# Mutational analysis of a minibinder against NADH-quinone oxidoreductase subunit C

A loop methionine, surrounded by side chains from two binder helices, is the most distinctive residue of this site on NADH-quinone oxidoreductase subunit C from Acidobacteriota. Nearby, the target presents a helix bearing two phenylalanines and a glutamate, and a strand bearing an aspartate.

Target sequence: MPLEPAITDVEQLKDKPALAKLLASDSIVVEQVKWDRDELSIWVSRESLVDAVKLLRDSSETQFTFLSDVTCTDWYPSEPRFEVSYHFLSIPRKDRVRLKVKLLGDDAQVDSLFSVFPSCNFFEREVFDLFGVRFHGHPNLARIMMPEDWKGHPLRKDYPVEGYR

Starting minibinder: DKLEQMRTKLINLGYDLADEFKDNPELYKEMMDRFKVIKEKLLKAKSFKEMMDLHFELRAAFKEVKAKQ

Structure prediction before any mutation:
């Protein structure tokens, strides 16, 4: 069977609980949406991220209280270069959502979610270490794998192949 | 040297990740059991690539245990 095409139209997705809640807020900038293979993704401005996360955690219609993962994609040579994805679950509602922010390669920074979800600690450090995205307000943003004086970020697409030997 | 620094960091990370489950003895034990297998591989690893592969093995183990909360 062919896969159903992704849905990217806000009007078709506006009644999904996470999207409805974010669209109702005056302070949250929703930039893009996607429904694909039973996964909702919502791109927000990096300035909106912390408020969006709090709203989805605290609202009775959403209850996204479990942050399961933080991942990063390097779209080099495209800009915005880095895409940080935050994977949330609402266990009572058996629902999930990905919040995403896009970052320019020469300005790859976003506020840390540590004050909202301390469980992001390791994941944010991993993204910093391996991709070079900085998380403002993280209590100890230090490398977890590479030595502190290592030059560069090994999961960047333009990282030299010789650096892996 | 750089490999020894990476080895030390990844071993410390394994203990820190297990400690995320300190209030759930069953999950703590599961994470420690998985980490100890990875730790034995870390002690024998001789290349940057092996360290990177073991990092992602540790990450995967953590995610699997975390999903059981």
């Amino acid at each position: 069977m062919p896969l159903e095409p992704a849905i990217t139209d806000v009007e078709q997705l506006k009644d999904k609980p996470a999207l409805a809640k974010l669209l109702a807020s005056d302070s949250i900038v929703v930039e893009q949406v996607k429904w694909d293979r039973d996964e909702l993704s919502i791109w927000v401005s990096r300035e909106s991220l912390v408020d969006a996360v709090k709203l989805l955690r605290d609202s009775s219609e959403t209850q996204f209280t479990f942050l399961s993962d933080v991942t990063c994609t390097d779209w080099y040579p495209s800009e915005p270069r880095f895409e940080v994805s935050y994977h949330f679950l609402s266990i009572p509602r058996k629902d999930r959502v990905r919040l995403k922010v896009k970052l320019l390669g020469d300005d790859a920074q976003v506020d840390s979610l540590f004050s909202v979800f301390p469980s992001c600690n390791f994941f944010e450090r991993e993204v910093f270490d391996l991709f070079g995205v900085r998380f403002h307000g993280h209590p100890n943003l230090a490398r977890i794998m590479m030595p502190e004086d290592w030059k560069g970020h090994p999961l960047r697409k333009d990282y030299p192949v010789e650096g892996y030997r | 040297d750089k490999l020894e620094q990476m080895r030390t960091k990844l071993i410390n990370l394994g203990y820190d990740l297990a400690d995320e489950f300190k209030d759930n003895p069953e999950l703590y034990k599961e994470m420690m059991d998985r980490f100890k297998v990875i730790k034995e591989k870390l002690l024998k690893a001789k290349s940057f690539k092996e360290m990177m592969d073991l990092h992602f093995e540790l990450r995967a183990a953590f995610k699997e245990v975390k999903a059981k909360q």

The 69-residue binder meets that methionine, Met145, with its first and third helices. Each design mutates the incumbent, the best design so far, and its mutations are carried forward only if it ranks higher. All structures, and all gains, losses and ties, are estimated by computation rather than measured.

## 1. M6G

Binder Met6, in helix 1, rests against target Met145 and Pro147. Removing its side chain is predicted to be neutral, and the incumbent stays. Gly6 only grazes Met145, suggesting that this packing is dispensable.

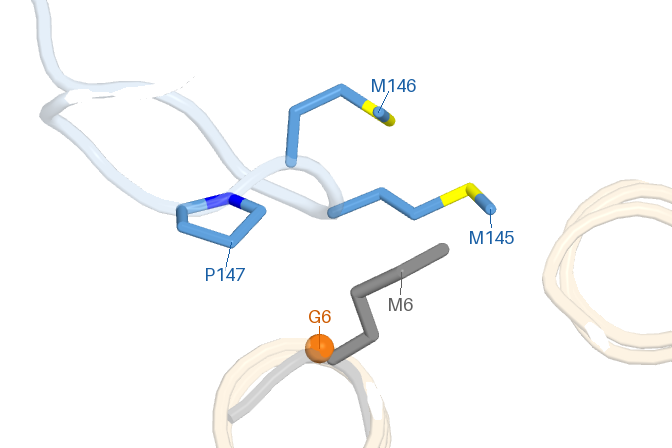
M6G, with the old side chain in gray, the new residue in orange, and target Met145, Met146 and Pro147 in blue. These views use one predicted model apiece and draw its polar contacts as dashes; only those that persist from model to model count as bonds in the text.

## 2. F62V

In helix 3, binder Phe62 lies against target Phe123. With valine, the design ranks far lower and cannot be placed reliably on the target. A short, branched side chain probably cannot replace the aromatic contact.

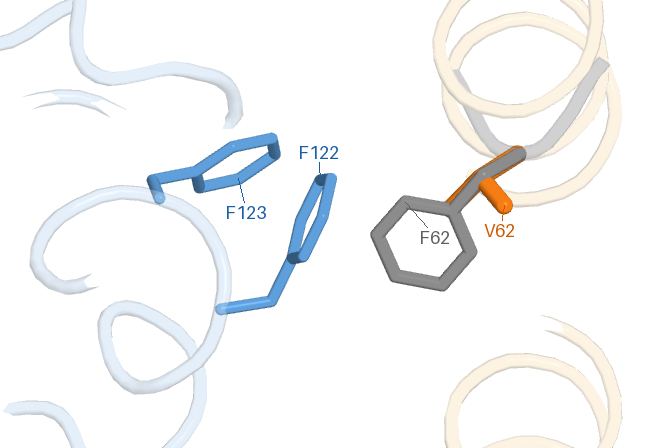
F62V, laid onto the earlier pose, with target Phe122 and Phe123.

## 3. E20M

Binder Glu20, in helix 1, has no consistent partner on the target. Methionine is predicted to be beneficial, and this design becomes the incumbent. Met20 also lacks a stable partner here, so contacts do not explain the gain.

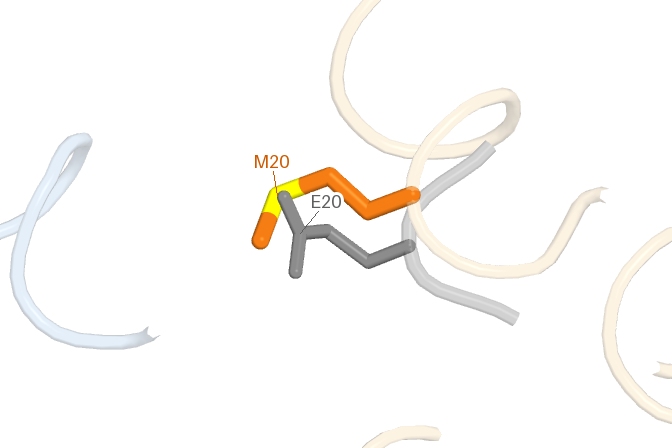
E20M, with no target residue near enough to draw.

## 4. Q5E and L17Y

In helix 1, binder Gln5 touches target Pro147, and binder Leu17 touches target Phe122. The modelled interaction gets stronger, and both mutations are kept. Both contacts survive, and Glu5 adds a hydrogen bond to the target's Glu148 backbone, despite the like charge of neighbouring Asp149. That bond may help, but this design cannot apportion credit.

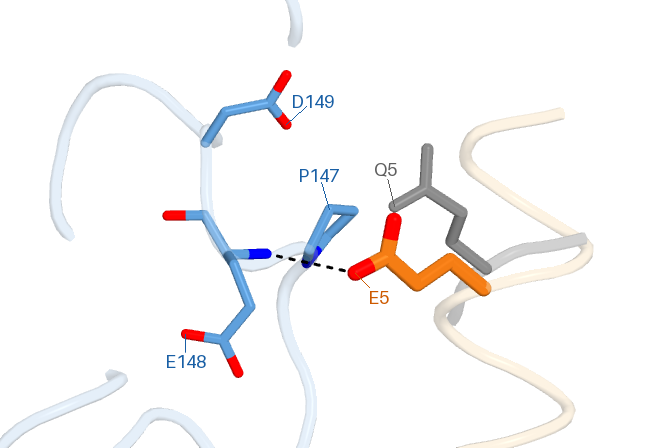
Q5E beside target Pro147, Glu148 and Asp149.

## 5. K9R

Binder Lys9, in helix 1, hydrogen-bonds to the target backbone at Arg143 and Met146 and forms a salt bridge with Glu148. Arginine ranks far lower. It retains these polar contacts while its packing moves from Met146 to Pro147, a change too small to explain the loss convincingly.

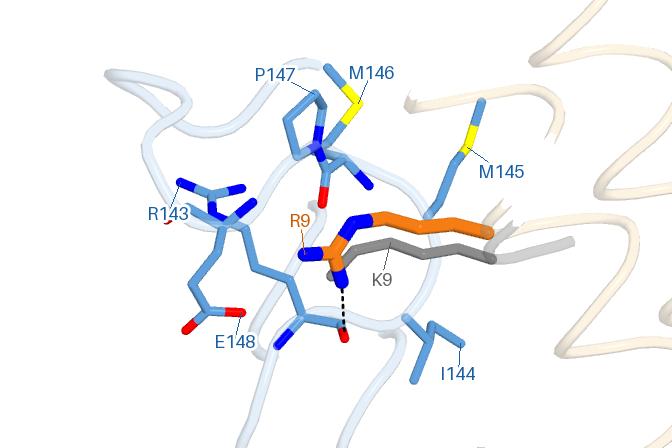
K9R along the target loop from Arg143 to Glu148.

## 6. M6K

Binder Met6 now sits against target Met146 and Pro147. Lysine is predicted to be strongly deleterious, leaving no dependable binding mode. Since glycine is tolerated, the likely cause is a charge introduced against nonpolar loop residues.

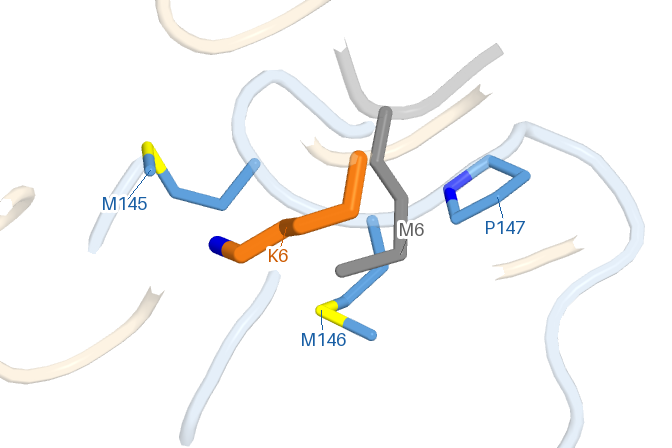
M6K with target Met145, Met146 and Pro147.

## 7. R59Y

From helix 3, binder Arg59 forms salt bridges with target Asp69 and Glu126, hydrogen-bonds to the Val70 backbone and touches Phe123. With tyrosine, the modelled interaction gets much weaker. The binder's placement becomes uncertain, plausibly because a neutral ring cannot balance the carboxylates.

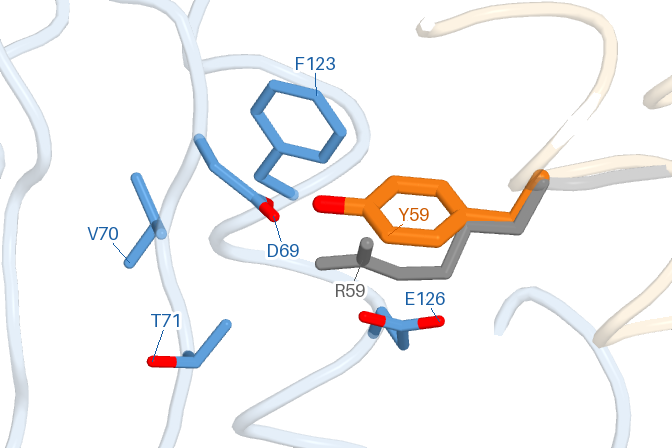
R59Y, superposed on the earlier pose, with target Asp69, Val70, Phe123 and Glu126.

## 8. L10S

Binder Leu10, in helix 1, leans on target Met145. The serine design ranks about level with the incumbent and is not adopted. Ser10 scarcely reaches Met145, so the leucine's packing appears to contribute little.

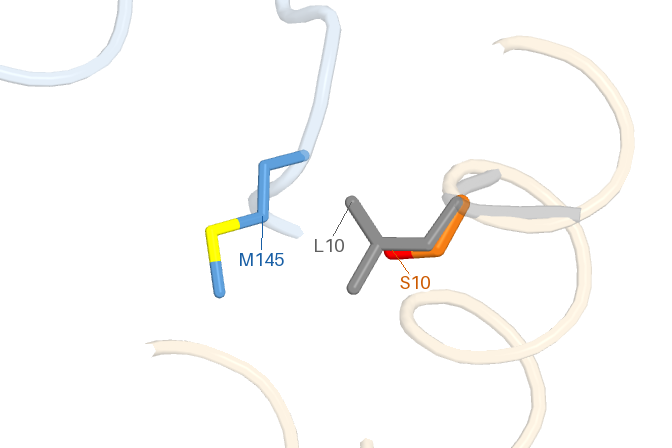
L10S next to target Met145.

## 9. F48L

Binder Phe48, in helix 3, contacts target Met146, Trp150 and Pro154. Leucine is predicted to be neutral, so phenylalanine stays. Leu48 still reaches Met146 and Trp150, suggesting that an aliphatic side chain can suffice.

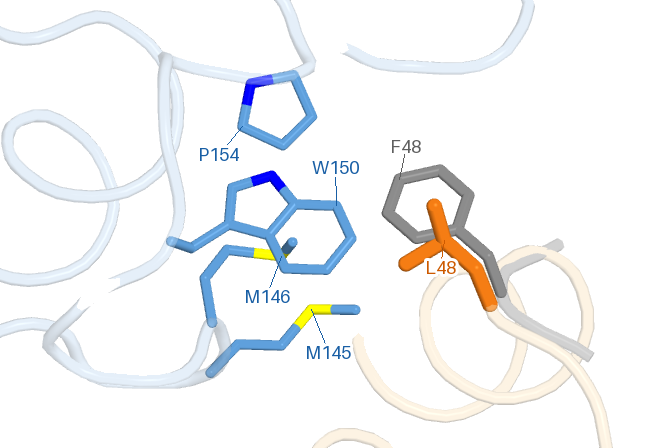
F48L among target Met145, Met146, Trp150 and Pro154.

## 10. M6F and L10K

Binder Met6 and Leu10 together cover target Met145, Met146 and Pro147. The double mutant ranks far lower and has no trustworthy placement. Both positions tolerate smaller residues, so ring bulk or buried charge could be responsible, though neither is tested separately.

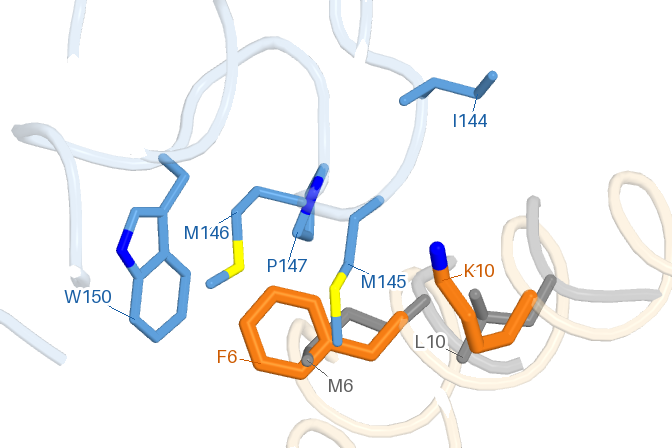
M6F and L10K with target Ile144 to Pro147 and Trp150.

## 11. R59A

Alanine truncates binder Arg59, the partner of target Asp69 and Glu126. The predicted effect is strongly deleterious. Ala59 makes no lasting contact, and binder Lys9 loses some packing on the target loop. Together with R59Y, this suggests that the salt bridges anchor the interface.

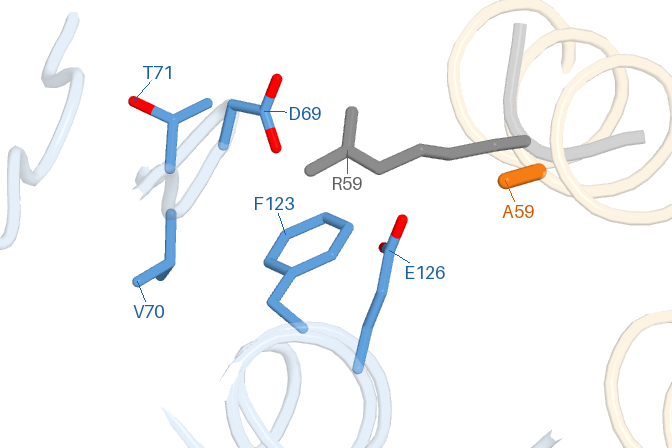
R59A facing target Asp69, Val70, Phe123 and Glu126.

## 12. F48K

Lysine replaces binder Phe48 against target Met146, Trp150 and Pro154. The modelled interaction gets weaker. Lys48 touches only Trp150, and the contrast with leucine suggests that this patch prefers a nonpolar partner.

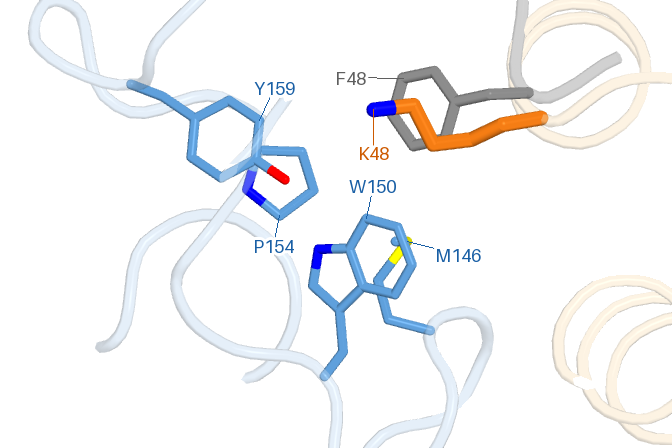
F48K with target Met146, Trp150, Pro154 and Tyr159.

## 13. M20W

In the current incumbent, binder Met20 reaches target Ser119 and Phe122. Tryptophan ranks far lower, although it adds contacts with target Phe66, Ser68 and Phe123. Binder Lys9 and Leu13 lose packing, so the large ring may disturb the seating of helix 1.

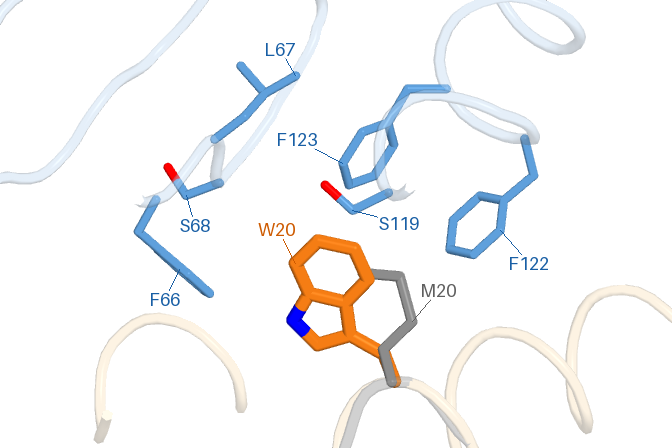
M20W, with the old binder laid onto the new pose, near target Phe66, Ser68, Ser119, Phe122 and Phe123.

## 14. E5N

Binder Glu5 touches target Pro147 and hydrogen-bonds to the Glu148 backbone. Asparagine is predicted to be deleterious. It keeps the proline contact but loses the bond, perhaps because it is shorter and a poorer acceptor than a carboxylate.

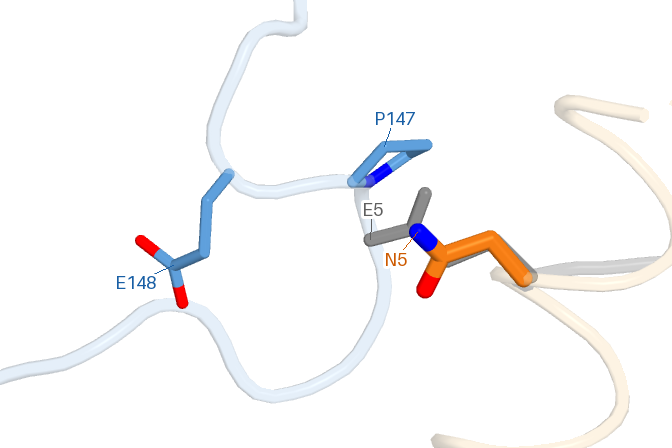
E5N beside target Pro147 and Glu148.

## 15. H55Y

Binder His55, in helix 3, hydrogen-bonds to target Glu126 and lies against Met145. The tyrosine design ranks higher and becomes the incumbent. Tyr55 preserves those contacts and reaches target Leu130, while binder Tyr17 gains Phe123 packing and a hydrogen bond to Glu126. Better filling around the glutamate probably outweighs the polar contacts lost by binder Lys2 and Lys9.

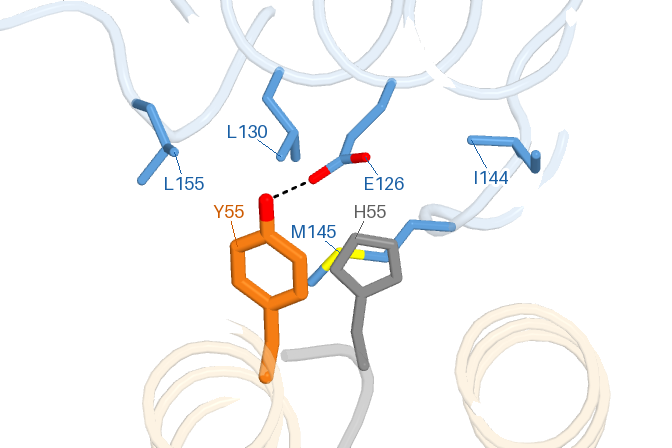
H55Y with target Glu126, Leu130 and Met145.

## 16. E5K and F48L

Binder Glu5 bonds to the target's Glu148 backbone, while Phe48 now touches only target Trp150. With both mutated, the modelled interaction gets much weaker. Lys5 trades the backbone bond for a salt bridge with target Asp149, Leu48 keeps Trp150, and the binder shifts. The earlier neutrality of F48L points toward E5K, although that result comes from a different incumbent.

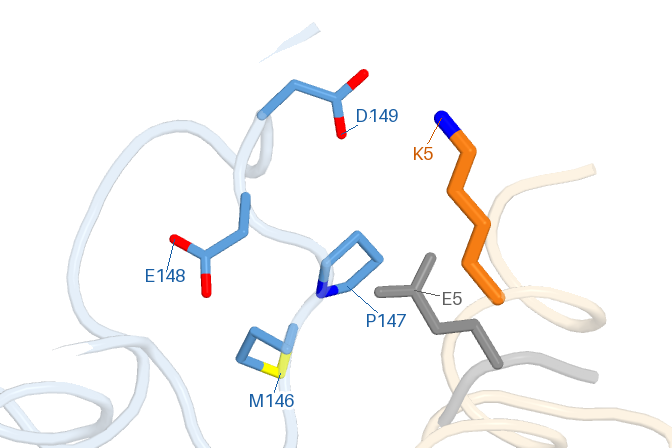
E5K along target Met146 to Asp149.

## 17. K2R

Binder Lys2, at the start of helix 1, now contacts only target Pro147. Arginine ranks far lower, despite reaching target Trp150 and forming a salt bridge and backbone hydrogen bond with Asp149. Binder Tyr17 loses target Phe123 and Glu126, so gains at one end of the helix may come at the other's expense.

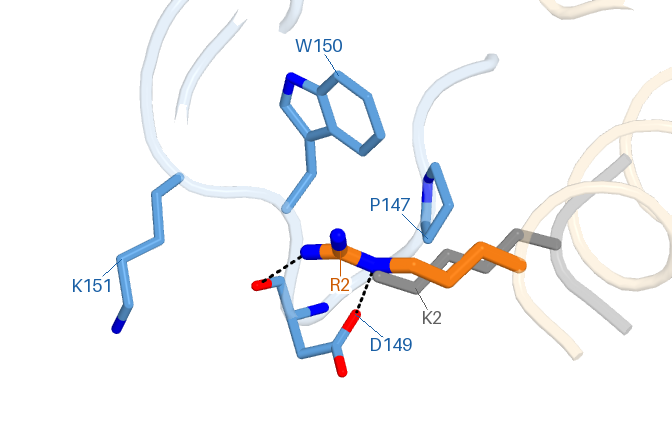
K2R near target Pro147, Asp149, Trp150 and Lys151.

## 18. Q69W

The binder's terminal Gln69 touches target Leu89, and its backbone hydrogen-bonds to Arg96. Tryptophan is predicted to be neutral and is not retained. It adds packing against target Phe66 and Ile91 but loses the bond, changes that may cancel.

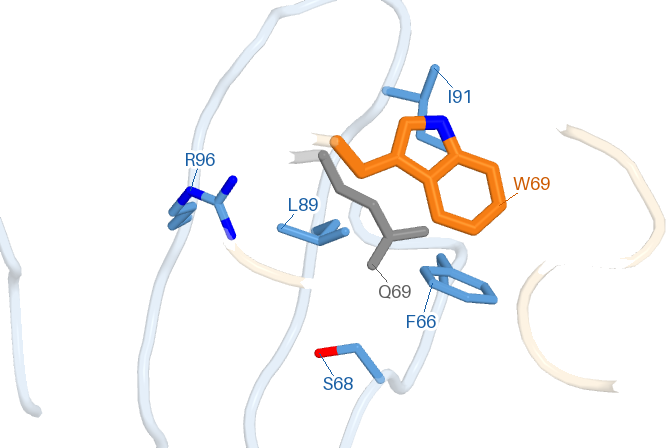
Q69W with target Phe66, Leu89, Ile91 and Arg96.

## 19. E5H and F48Y

Binder Glu5 engages target Pro147 and Glu148, and binder Phe48 meets target Trp150. This pair of mutations is predicted to be strongly deleterious. Tyr48 keeps Trp150, but His5 lacks the Glu148 bond, and binder Lys9 switches its backbone partner from target Met146 to Arg143. Losing Glu5 is a plausible cause, although F48Y may contribute.

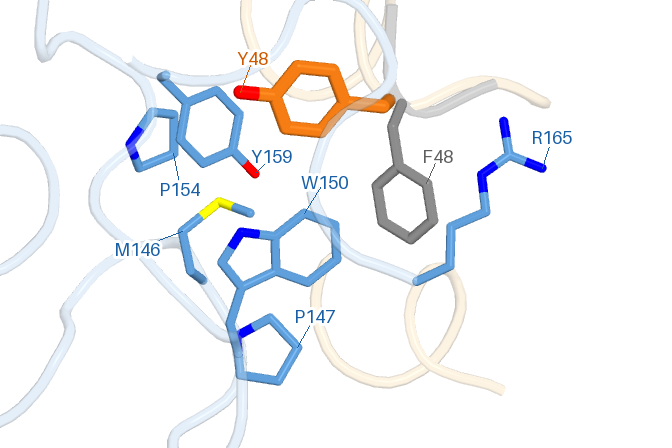
F48Y among target Met146, Pro147, Trp150 and Pro154.

## What the predictions favor

Design 15 is the best overall. It carries Q5E, L17Y, E20M and H55Y, ranks far higher than the start, and has a confidently predicted interface.

Final sequence: DKLEEMRTKLINLGYDYADMFKDNPELYKEMMDRFKVIKEKLLKAKSFKEMMDLYFELRAAFKEVKAKQ

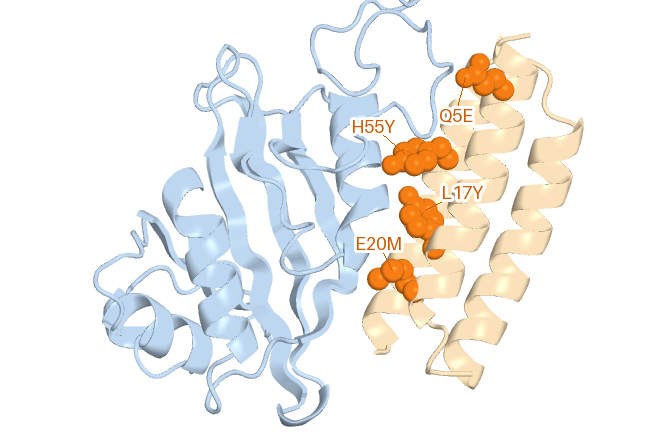
The final complex, with the target pale blue, the binder pale orange and the mutated side chains as orange spheres.

On binder helix 3, the predictions favor Arg59 between target Asp69 and Glu126, aromatic Phe62 against target Phe123, and Tyr55 combining a hydrogen bond to Glu126 with nonpolar packing. Position 48 suits a hydrophobic side chain facing target Trp150.

On binder helix 1, they favor Glu5 and Lys9 bonding to the target's loop backbone, and methionine at 20 near target Phe122. Tyr17 fits beside target Phe122 and Glu126, though it is never tested alone. Binder positions 6 and 10 each tolerate a small residue.

The predictions argue against replacing binder Arg59 or Glu5, shrinking Phe62, or placing lysine at 6 or 48. They also disfavor arginine at 2 or 9 and tryptophan at 20, where larger side chains keep or add local contacts yet rank far lower.